The target is an HTH gntR-type domain-containing protein.

Target sequence: MADAALPPATDKMPRYLQVAADLRDAIGAGDYADGRQFPTETLLCETYHASRFTIREALKRLQAEGLIARKRGSGTTVQPAAARGGALHQPMGNVGELLQYARDSTVVYAEHECGPLPAIVGDQIEGEASGQWRCFYGIRRRPSDALPIATTRAYFHERLGHAIDQLDLSAGTLFSQIERLAGVSIGRVTQDIQAVAADTGTAVALEVEEDTPVLRIIRCYLDPKGRLYEISVSHHPGNRFAYAMHIDLDI

Starting binder: GPRRRMRRVPVLLSVRGTLPDGRPFNVPLEELIEWPEDISLDDVLDMHFPRLAARAARRLARALQ

This is the structural model for those sequences.
């Protein structure tokens, strides 16, 4: 049900989206928890110096996201689950943790020989998997003791050509670099997760025994037109990933 | 605090495995991920992984009822 087109950059963002973003942040911070009254439309118009139409469009978006409920004659209330962060999407409540995670691990890539795509990706994708893919391999390590916490192979389609040649492999953010250098934009990610036994190469890289259970995560990065431009295959030992979570996929 | 430019991407998760009776299962889940543009999407996905996995597990449990 989401709009297929992403909103433009901030300098082009419609006013109602700015208002919705501000209110979403306030809800996520708990400003309206446990019976605190959500502002009226009139107060919101005054607060944001915005038309009633703009305010109503912002509120429609928040309601569609499940963050608020609007009742005839009773005004607007924050949904209890939204106030507590239940089933809601809460990226802003985790920004400090995201920044800490980015600081707590590093990855440096090296180009490897072009190799076949993982079979699971080929089975799920028609068409665009053909051709040559350039492969970059990295080990994500904890900075304090260089403990390996994940391995990653990143595959970029050869049509990205000169952008791939310009990658800074020590910068650790190949995805963001390719977006900028090739002028592509992410439209969708698919993520496949499976528990597998670590093969010899993975076991050596992660400093675990061969056949140790690890989570294999395959991510496909598609632009808004559905074109696949990056694939990553990573392996995570369950006891070393920052979230310390095991998933038993043989239920 | 200062405003951050936010990005959004739909993420389709496929959690696959084998039921105790040997049948394969595949539990699809879609999640809209928002993140500040100055943080790597890879880091964001890695940090969100446990929550995405928990949602998939709840869908699997419901499907097995």
């Amino acid at each position: 049900m989401a709009d297929a087109a992403l909103p433009p950059a901030t300098d082009k963002m419609p006013r109602y989206l700015q208002v919705a973003a501000d209110l979403r942040d306030a809800i996520g911070a708990g400003d309206y928890a446990d019976g605190r009254q959500f502002p009226t439309e009139t107060l919101l118009c005054e607060t944001y110096h915005a038309s009633r139409f703009t305010i109503r469009e912002a509120l429609k978006r928040l309601q569609a996201e499940g963050l608020i409920a609007r009742k005839r004659g009773s005004g607007t209330t924050v949904q209890p689950a939204a106030a507590r962060g239940g089933a809601l999407h809460q990226p802003m409540g985790n920004v400090g943790e995201l920044l800490q995670y980015a600081r707590d691990s590093t990855v440096v890539y090296a180009e490897h020989e072009c190799g076949p795509l993982p079979a699971i990706v080929g089975d799920q994708i028609e068409g665009e998997a053909s051709g040559q893919w350039r492969c970059f391999y990295g080990i994500r390590r904890r900075p304090s003791d260089a403990l390996p916490i994940a391995t990653t192979r990143a595959y970029f389609h050869e049509r990205l050509g000169h952008a791939i040649d310009q990658l800074d492999l020590s910068a650790g953010t190949l995805f963001s670099q390719i977006e900028r250098l090739a002028g592509v934009s992410i439209g969708r990610v698919t993520q496949d997760i499976q528990a597998v036994a670590a093969d010899t190469g993975t076991a050596v890289a992660l400093e675990v025994e061969e056949d140790t259970p690890v989570l294999r995560i395959i991510r496909c990065y598609l632009d808004p037109k559905g074109r696949l431009y990056e694939i990553s295959v990573s392996h995570h030992p369950g006891n070393r990933f920052a979230y310390a979570m095991h998933i038993d996929l043989d239920i | 605090g200062p405003r951050r430019r936010m990005r959004r991407v739909p993420v389709l998760l496929s959690v696959r495995g084998t039921l105790p009776d040997g049948r394969p299962f595949n539990v699809p889940l879609e999640e809209l991920i928002e993140w500040p543009e100055d943080i790597s999407l890879d880091d964001v996905l890695d940090m969100h992984f446990p929550r995405l996995a928990a949602r998939a597990a709840r869908r699997l449990a419901r499907a097995l009822q």

Every structure here was computed, and every binding outcome was inferred from those models rather than measured.

### Mutant 1

Pro10→Arg was predicted to bind more weakly than the starting design. In the binder's first strand, Pro10 had paired backbone to backbone with target Val189. The mutant could not be placed reliably, so any explanation is tentative, but it may have suffered from losing proline's rigidity or putting positive charge near target Arg188.

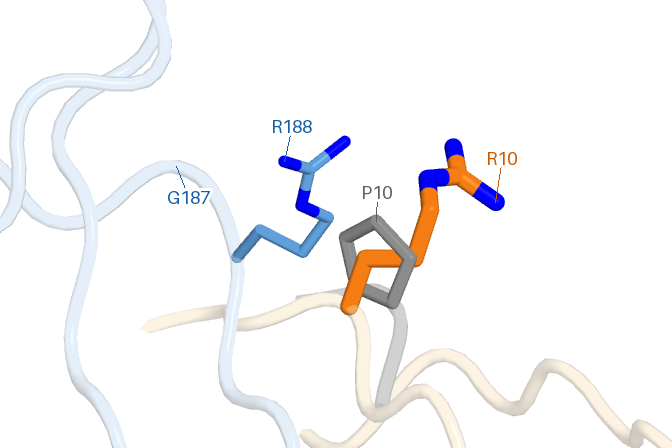
Pro10→Arg beside target Gly187 and Arg188, with the old side chain gray, the new one orange and target residues blue. Only one of the repeated predictions is pictured each time, with dashes for its possible hydrogen bonds; some don't hold up in repeat predictions, and the text doesn't count them.

### Mutant 2

Leu45→Glu also lowered predicted binding. Leu45, in the binder's helix, had rested against target Arg219. Glutamate might seem a natural partner for arginine, but no dependable binding arrangement emerged. Perhaps this spot needed nonpolar packing more than a charge.

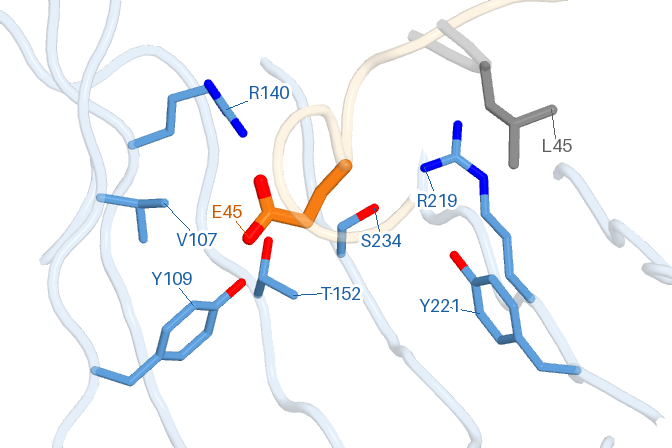
Leu45→Glu overlaid on the earlier design's pose, near target Arg140, Arg219 and Tyr221.

### Mutant 3

Asp43→Asn left predicted binding about the same and was not kept. This helix residue traded its salt bridge with target Arg140 for hydrogen bonds to Arg140, Ser105 and the Ala102 backbone. The binder shifted, and its Asp38 gained a salt bridge with target Arg103, possibly offsetting the loss.

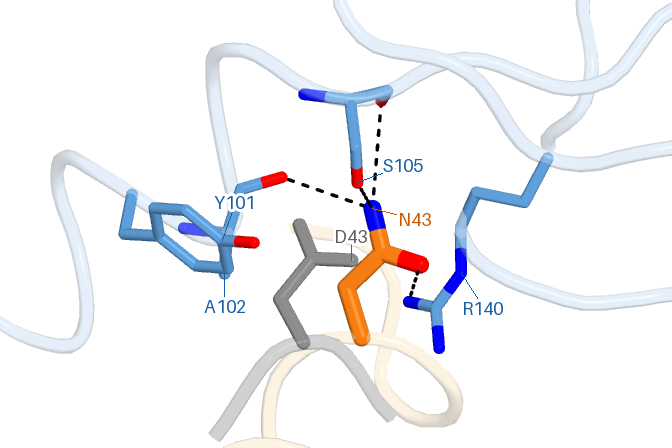
Asp43→Asn among target Tyr101, Ala102, Ser105 and Arg140.

### Mutant 4

Pro10→Phe/Leu12→Arg was predicted to bind worse than the start. Both original residues had backbone hydrogen bonds to the target strand, and Leu12 also lay against target Arg188 and Thr190. Repulsion from Arg188 is plausible, but the modelled complex was uncertain and neither substitution was tested alone.

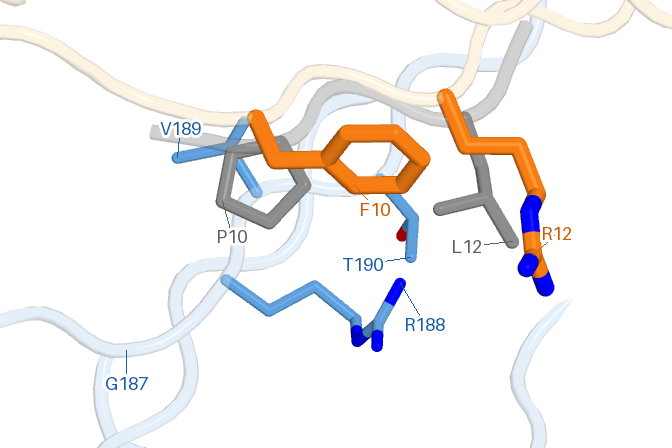
Pro10→Phe/Leu12→Arg along target Gly187 to Thr190.

### Mutant 5

Ser40→Asp was predicted to bind far more tightly and became the running best. Serine, in the loop just before the helix, had simply touched target Thr173. Aspartate hydrogen-bonded to Thr173 and Ser176, including the latter's backbone, and contacted Phe175. Its carboxylate probably suited the start of this target helix, where exposed backbone NH groups favor negative charge.

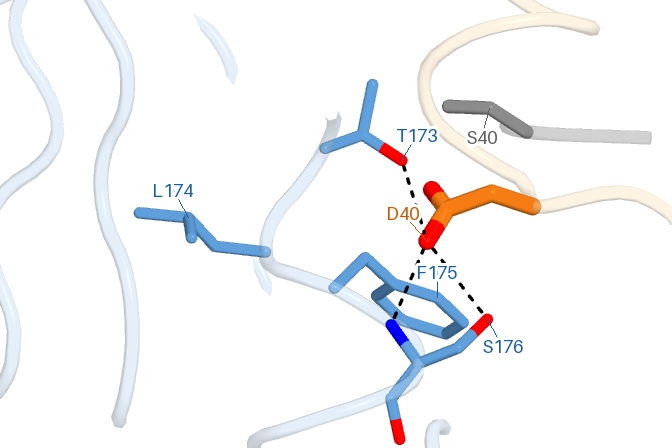
Ser40→Asp beside target Thr173, Phe175 and Ser176.

### Mutant 6

With Arg16→His, predicted binding hardly changed, so arginine stayed. A salt bridge from this strand position to target Asp192 became a hydrogen bond, and the bond to target Gln194 disappeared. Relief of repulsion from target Arg216 may have compensated, and backbone pairing with Ile193 survived.

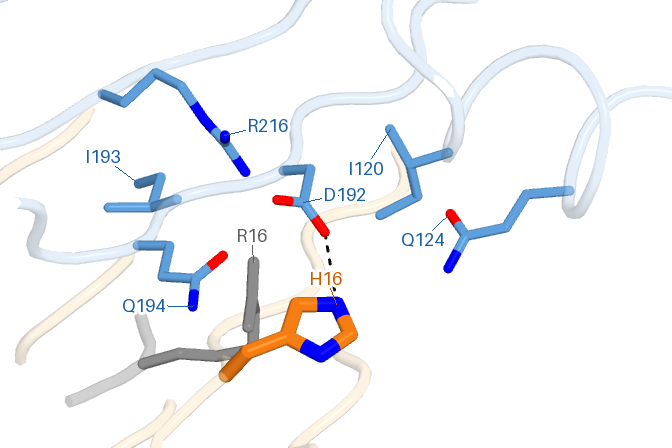
Arg16→His near target Asp192, Gln194 and Arg216.

### Mutant 7

Ser14→Phe/Asp40→Ser was predicted to bind far worse than the running best. Strand residue 14 kept its backbone bond to target Gln191 but lost that to Ile193, while residue 40 lost its hydrogen bonds to target Thr173 and Ser176. Given mutant 5, the reversion likely explained much of the drop, leaving phenylalanine's share unclear.

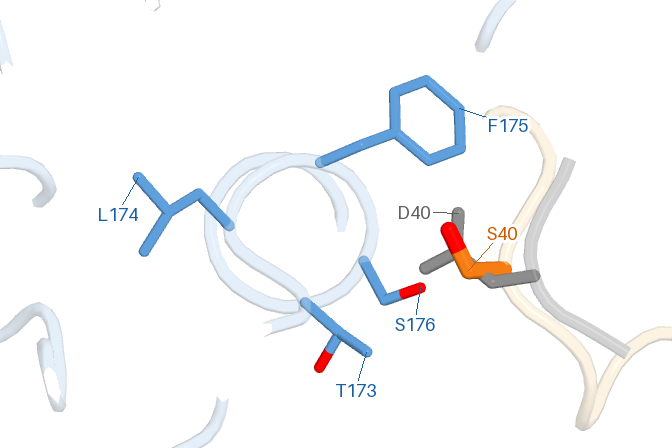
Asp40→Ser beside target Thr173 and Ser176.

### Mutant 8

Asp43→Pro/Asp46→His sharply weakened predicted binding. These helix aspartates had formed salt bridges with target Arg140 and, for Asp46, Arg219. The bridges vanished and the binder shifted, with proline against target Met92, Leu98 and Tyr101 and histidine bonding to Tyr243. Lost charge pairing and helix strain from proline could both have contributed.

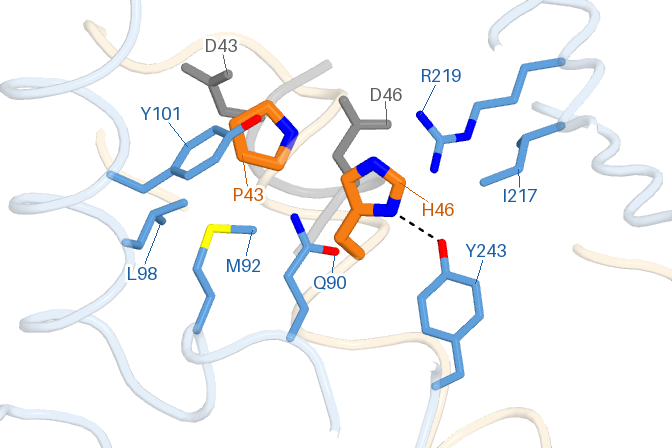
Asp43→Pro/Asp46→His near target Leu98, Tyr101, Arg219 and Tyr243.

### Mutant 9

Val15→Ile was predicted to bind about equally well and was not carried forward. Either side chain on the first strand only grazed target Ile193, so the extra carbon apparently found little to do.

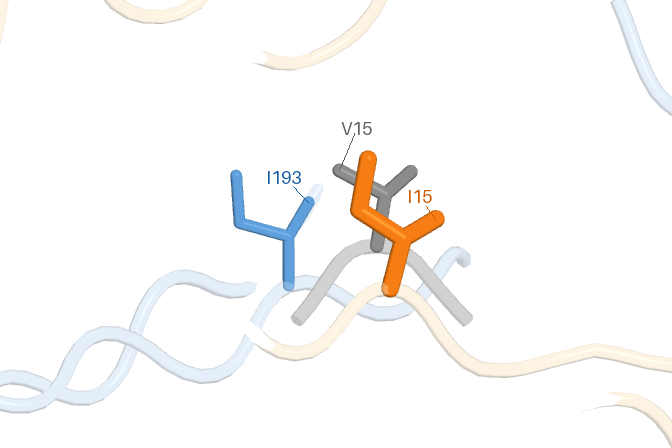
Val15→Ile next to target Ile193.

### Mutant 10

Asp42→Glu/Ala53→Leu improved predicted binding, and both helix substitutions joined the running best. Residue 42 exchanged a hydrogen bond to target Tyr221 for bonds to Tyr109 and the Leu174 backbone. Leu53 reached target Ile193, whereas alanine had made no consistent contact. Longer reach may have helped at either position, but their effects were not separated.

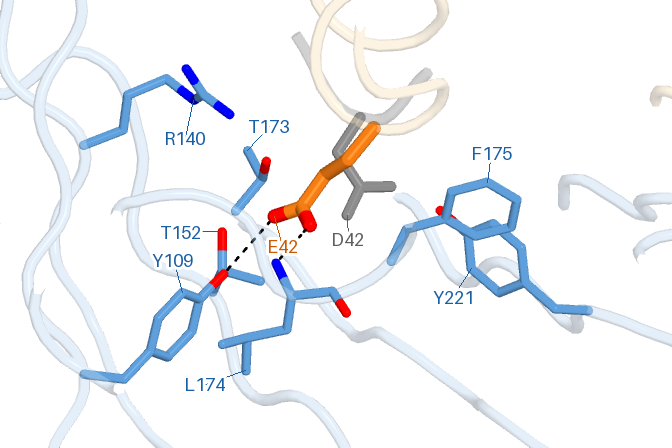
Asp42→Glu among target Tyr109, Thr173, Leu174 and Tyr221.

### Mutant 11

Val9→Ala was predicted to bind more weakly. Valine on the first strand had nestled against target Ile186 and Arg188, while alanine merely brushed Gly187. Binder Val11 also lost contact with target Gln191, suggesting that valine's bulk helped seat the strand.

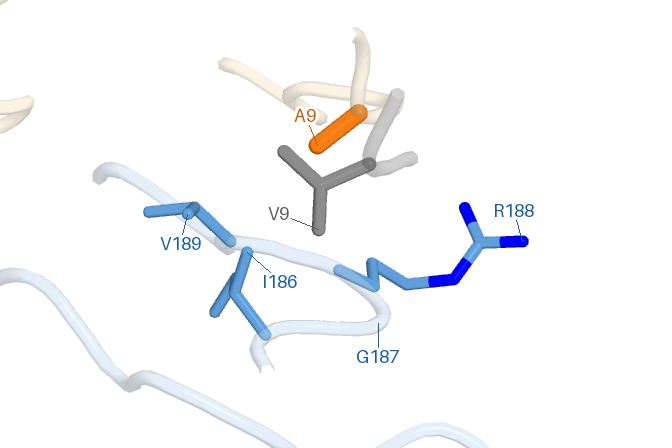
Val9→Ala beside target Ile186, Gly187 and Arg188.

### Mutant 12

Val44→Leu made predicted binding worse. The larger helix residue made fuller contact with target Leu98, but its neighbors suffered: binder Asp40 and Asp43 lost packing against target Thr173 and Tyr101, respectively, and binder Glu42 lost its bond to target Tyr109. The added bulk may have nudged them out of place.

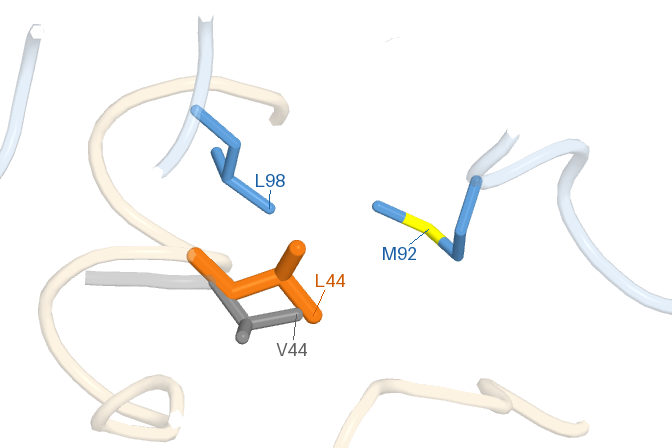
Val44→Leu near target Met92 and Leu98.

### Mutant 13

Met6→Phe/Arg55→Tyr was predicted to bind worse. Strand residue 6 kept its contact with target Met92 and added Val95. Helix residue 55 left target Asp25 and Gly86 for Gly28 and Leu88. Removing a positive charge near Asp25 might have hurt, though the contacts did not single out either substitution.

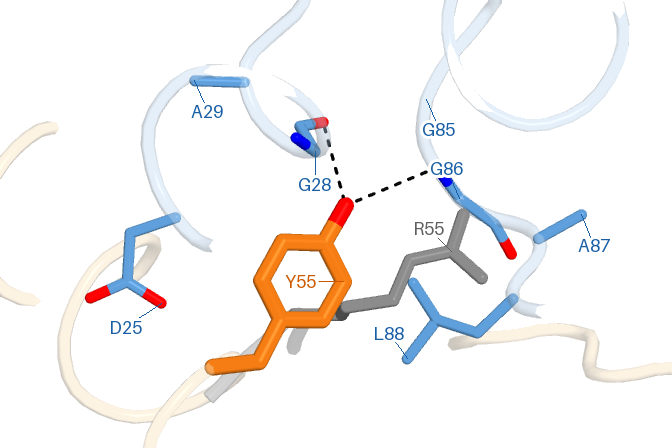
Arg55→Tyr near target Asp25, Gly28, Gly86 and Leu88.

### Mutant 14

Glu31→Thr was predicted to bind more tightly and was carried forward. In the binder's second strand, glutamate had only skimmed target Leu88 and Gln90, whereas threonine hydrogen-bonded to the Leu88 backbone. That bond and threonine's preference for strands may have outweighed some packing lost elsewhere.

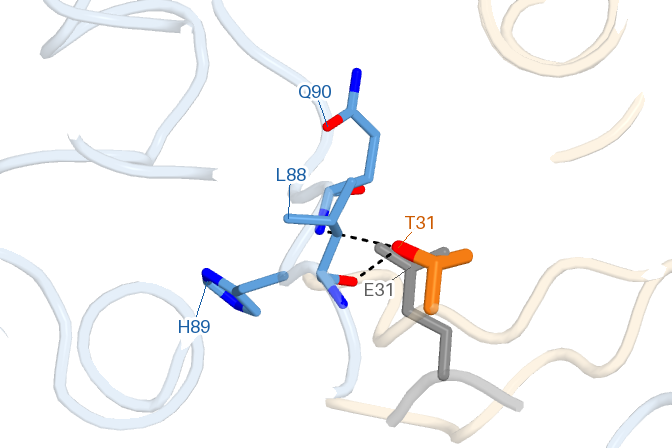
Glu31→Thr beside target Leu88, His89 and Gln90.

### Mutant 15

Ser14→Asn/Met47→Tyr made no appreciable difference to predicted binding, and neither substitution was kept. Asn14 preserved the backbone pairing with target Gln191 and Ile193. On the helix, Tyr47 retained methionine's contacts with target Glu97, Leu98 and Tyr101 and added a hydrogen bond to Glu97. Packing lost at binder Leu12, His48 and Leu53 may have cancelled any benefit.

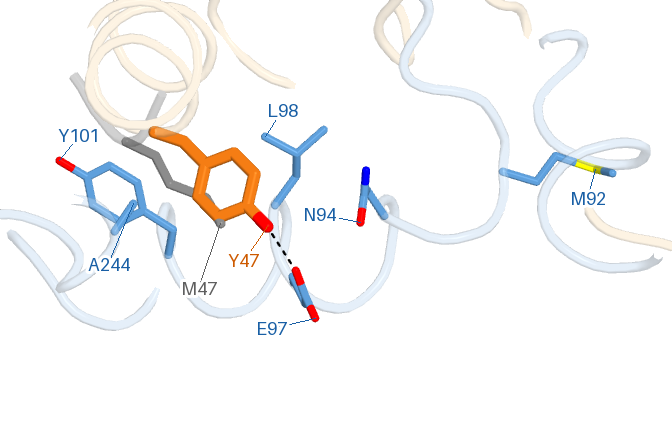
Met47→Tyr among target Glu97, Leu98 and Tyr101.

### Mutant 16

Leu13→Thr/Met47→Phe was predicted to bind better and became the running best. Thr13 kept leucine's contacts with target Gln191 and Ile193 and added a hydrogen bond to Gln191, while Phe47 touched the same residues as methionine. Binder Val11 and Val15 also gained packing along the target strand. A snugger strand pairing is a reasonable explanation, but neither substitution can take sole credit.

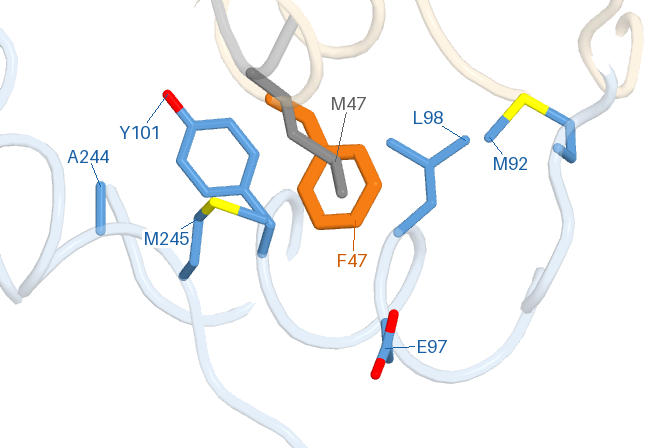
Met47→Phe among target Glu97, Leu98 and Tyr101.

### Mutant 17

For Trp35→Leu/Asp46→Gln, predicted binding was far weaker. Gln46 still touched target Arg140 but lacked the salt bridges to it and Arg219. The binder shifted, and its second-strand residue 35 went from grazing target Ile186 to contacting Val95. As in mutant 8, the lost charge at 46 was a likely contributor, although it was never removed alone.

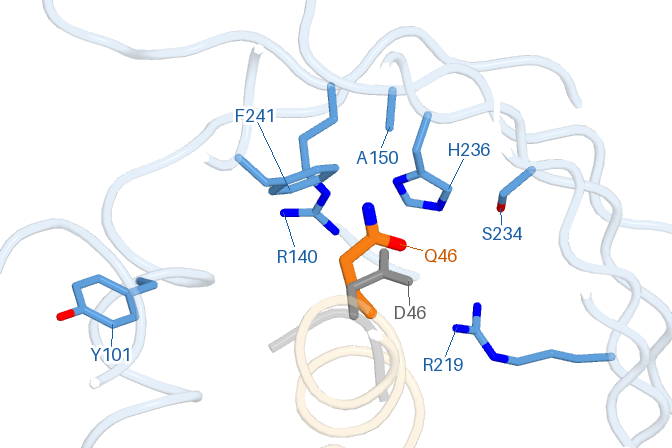
Asp46→Gln near target Tyr101, Arg140 and Arg219.

### Mutant 18

Asp40→Lys was predicted to bind more weakly. Lysine still lay against target Thr173 and Ser176, but the hydrogen bonds were gone, as was the salt bridge from binder Asp46 to target Arg140. Together with the serine results, this suggested that the site preferred a negatively charged hydrogen-bond acceptor.

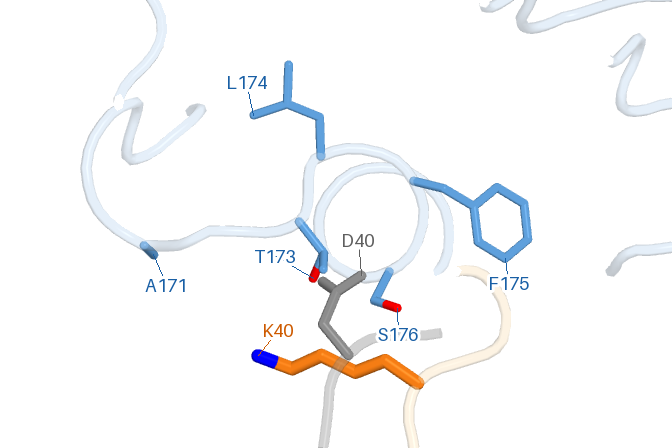
Asp40→Lys beside target Thr173, Phe175 and Ser176.

### What the predictions favored

The overall best was mutant 16, carrying Leu13→Thr/Glu31→Thr/Ser40→Asp/Asp42→Glu/Met47→Phe/Ala53→Leu. It was predicted to bind far more tightly than the start, with a confidently modelled interface.

Final binder: GPRRRMRRVPVLTSVRGTLPDGRPFNVPLETLIEWPEDIDLEDVLDFHFPRLLARAARRLARALQ

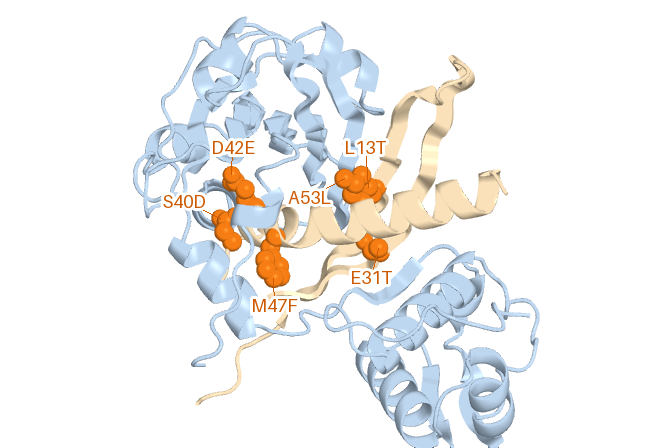
The whole final complex, with the target pale blue, the binder pale orange and side chains that differ from the start as orange spheres.

The predictions favored a binder strand paired with target Val189 to Ile193, alongside a helix with an acidic beginning. The clearest preference was for aspartate at binder position 40, accepting hydrogen bonds around target Thr173 to Ser176. Binder Asp46, facing target Arg140 and Arg219, also appeared important, while position 43 tolerated asparagine.

Elsewhere on the binder, the models favored nonpolar Val9, Pro10 and Leu45, a compact valine at 44, and threonine at 31 to reach the target's Leu88 backbone. Glu42 with Leu53, and Thr13 with Phe47, were supported only as pairs, each combining a hydrogen-bonding side chain with a hydrophobic one. The predictions argued against serine or lysine at 40, arginine at 10, glutamate at 45, shrinking Val9, enlarging Val44 and, less certainly, removing the charge at 46.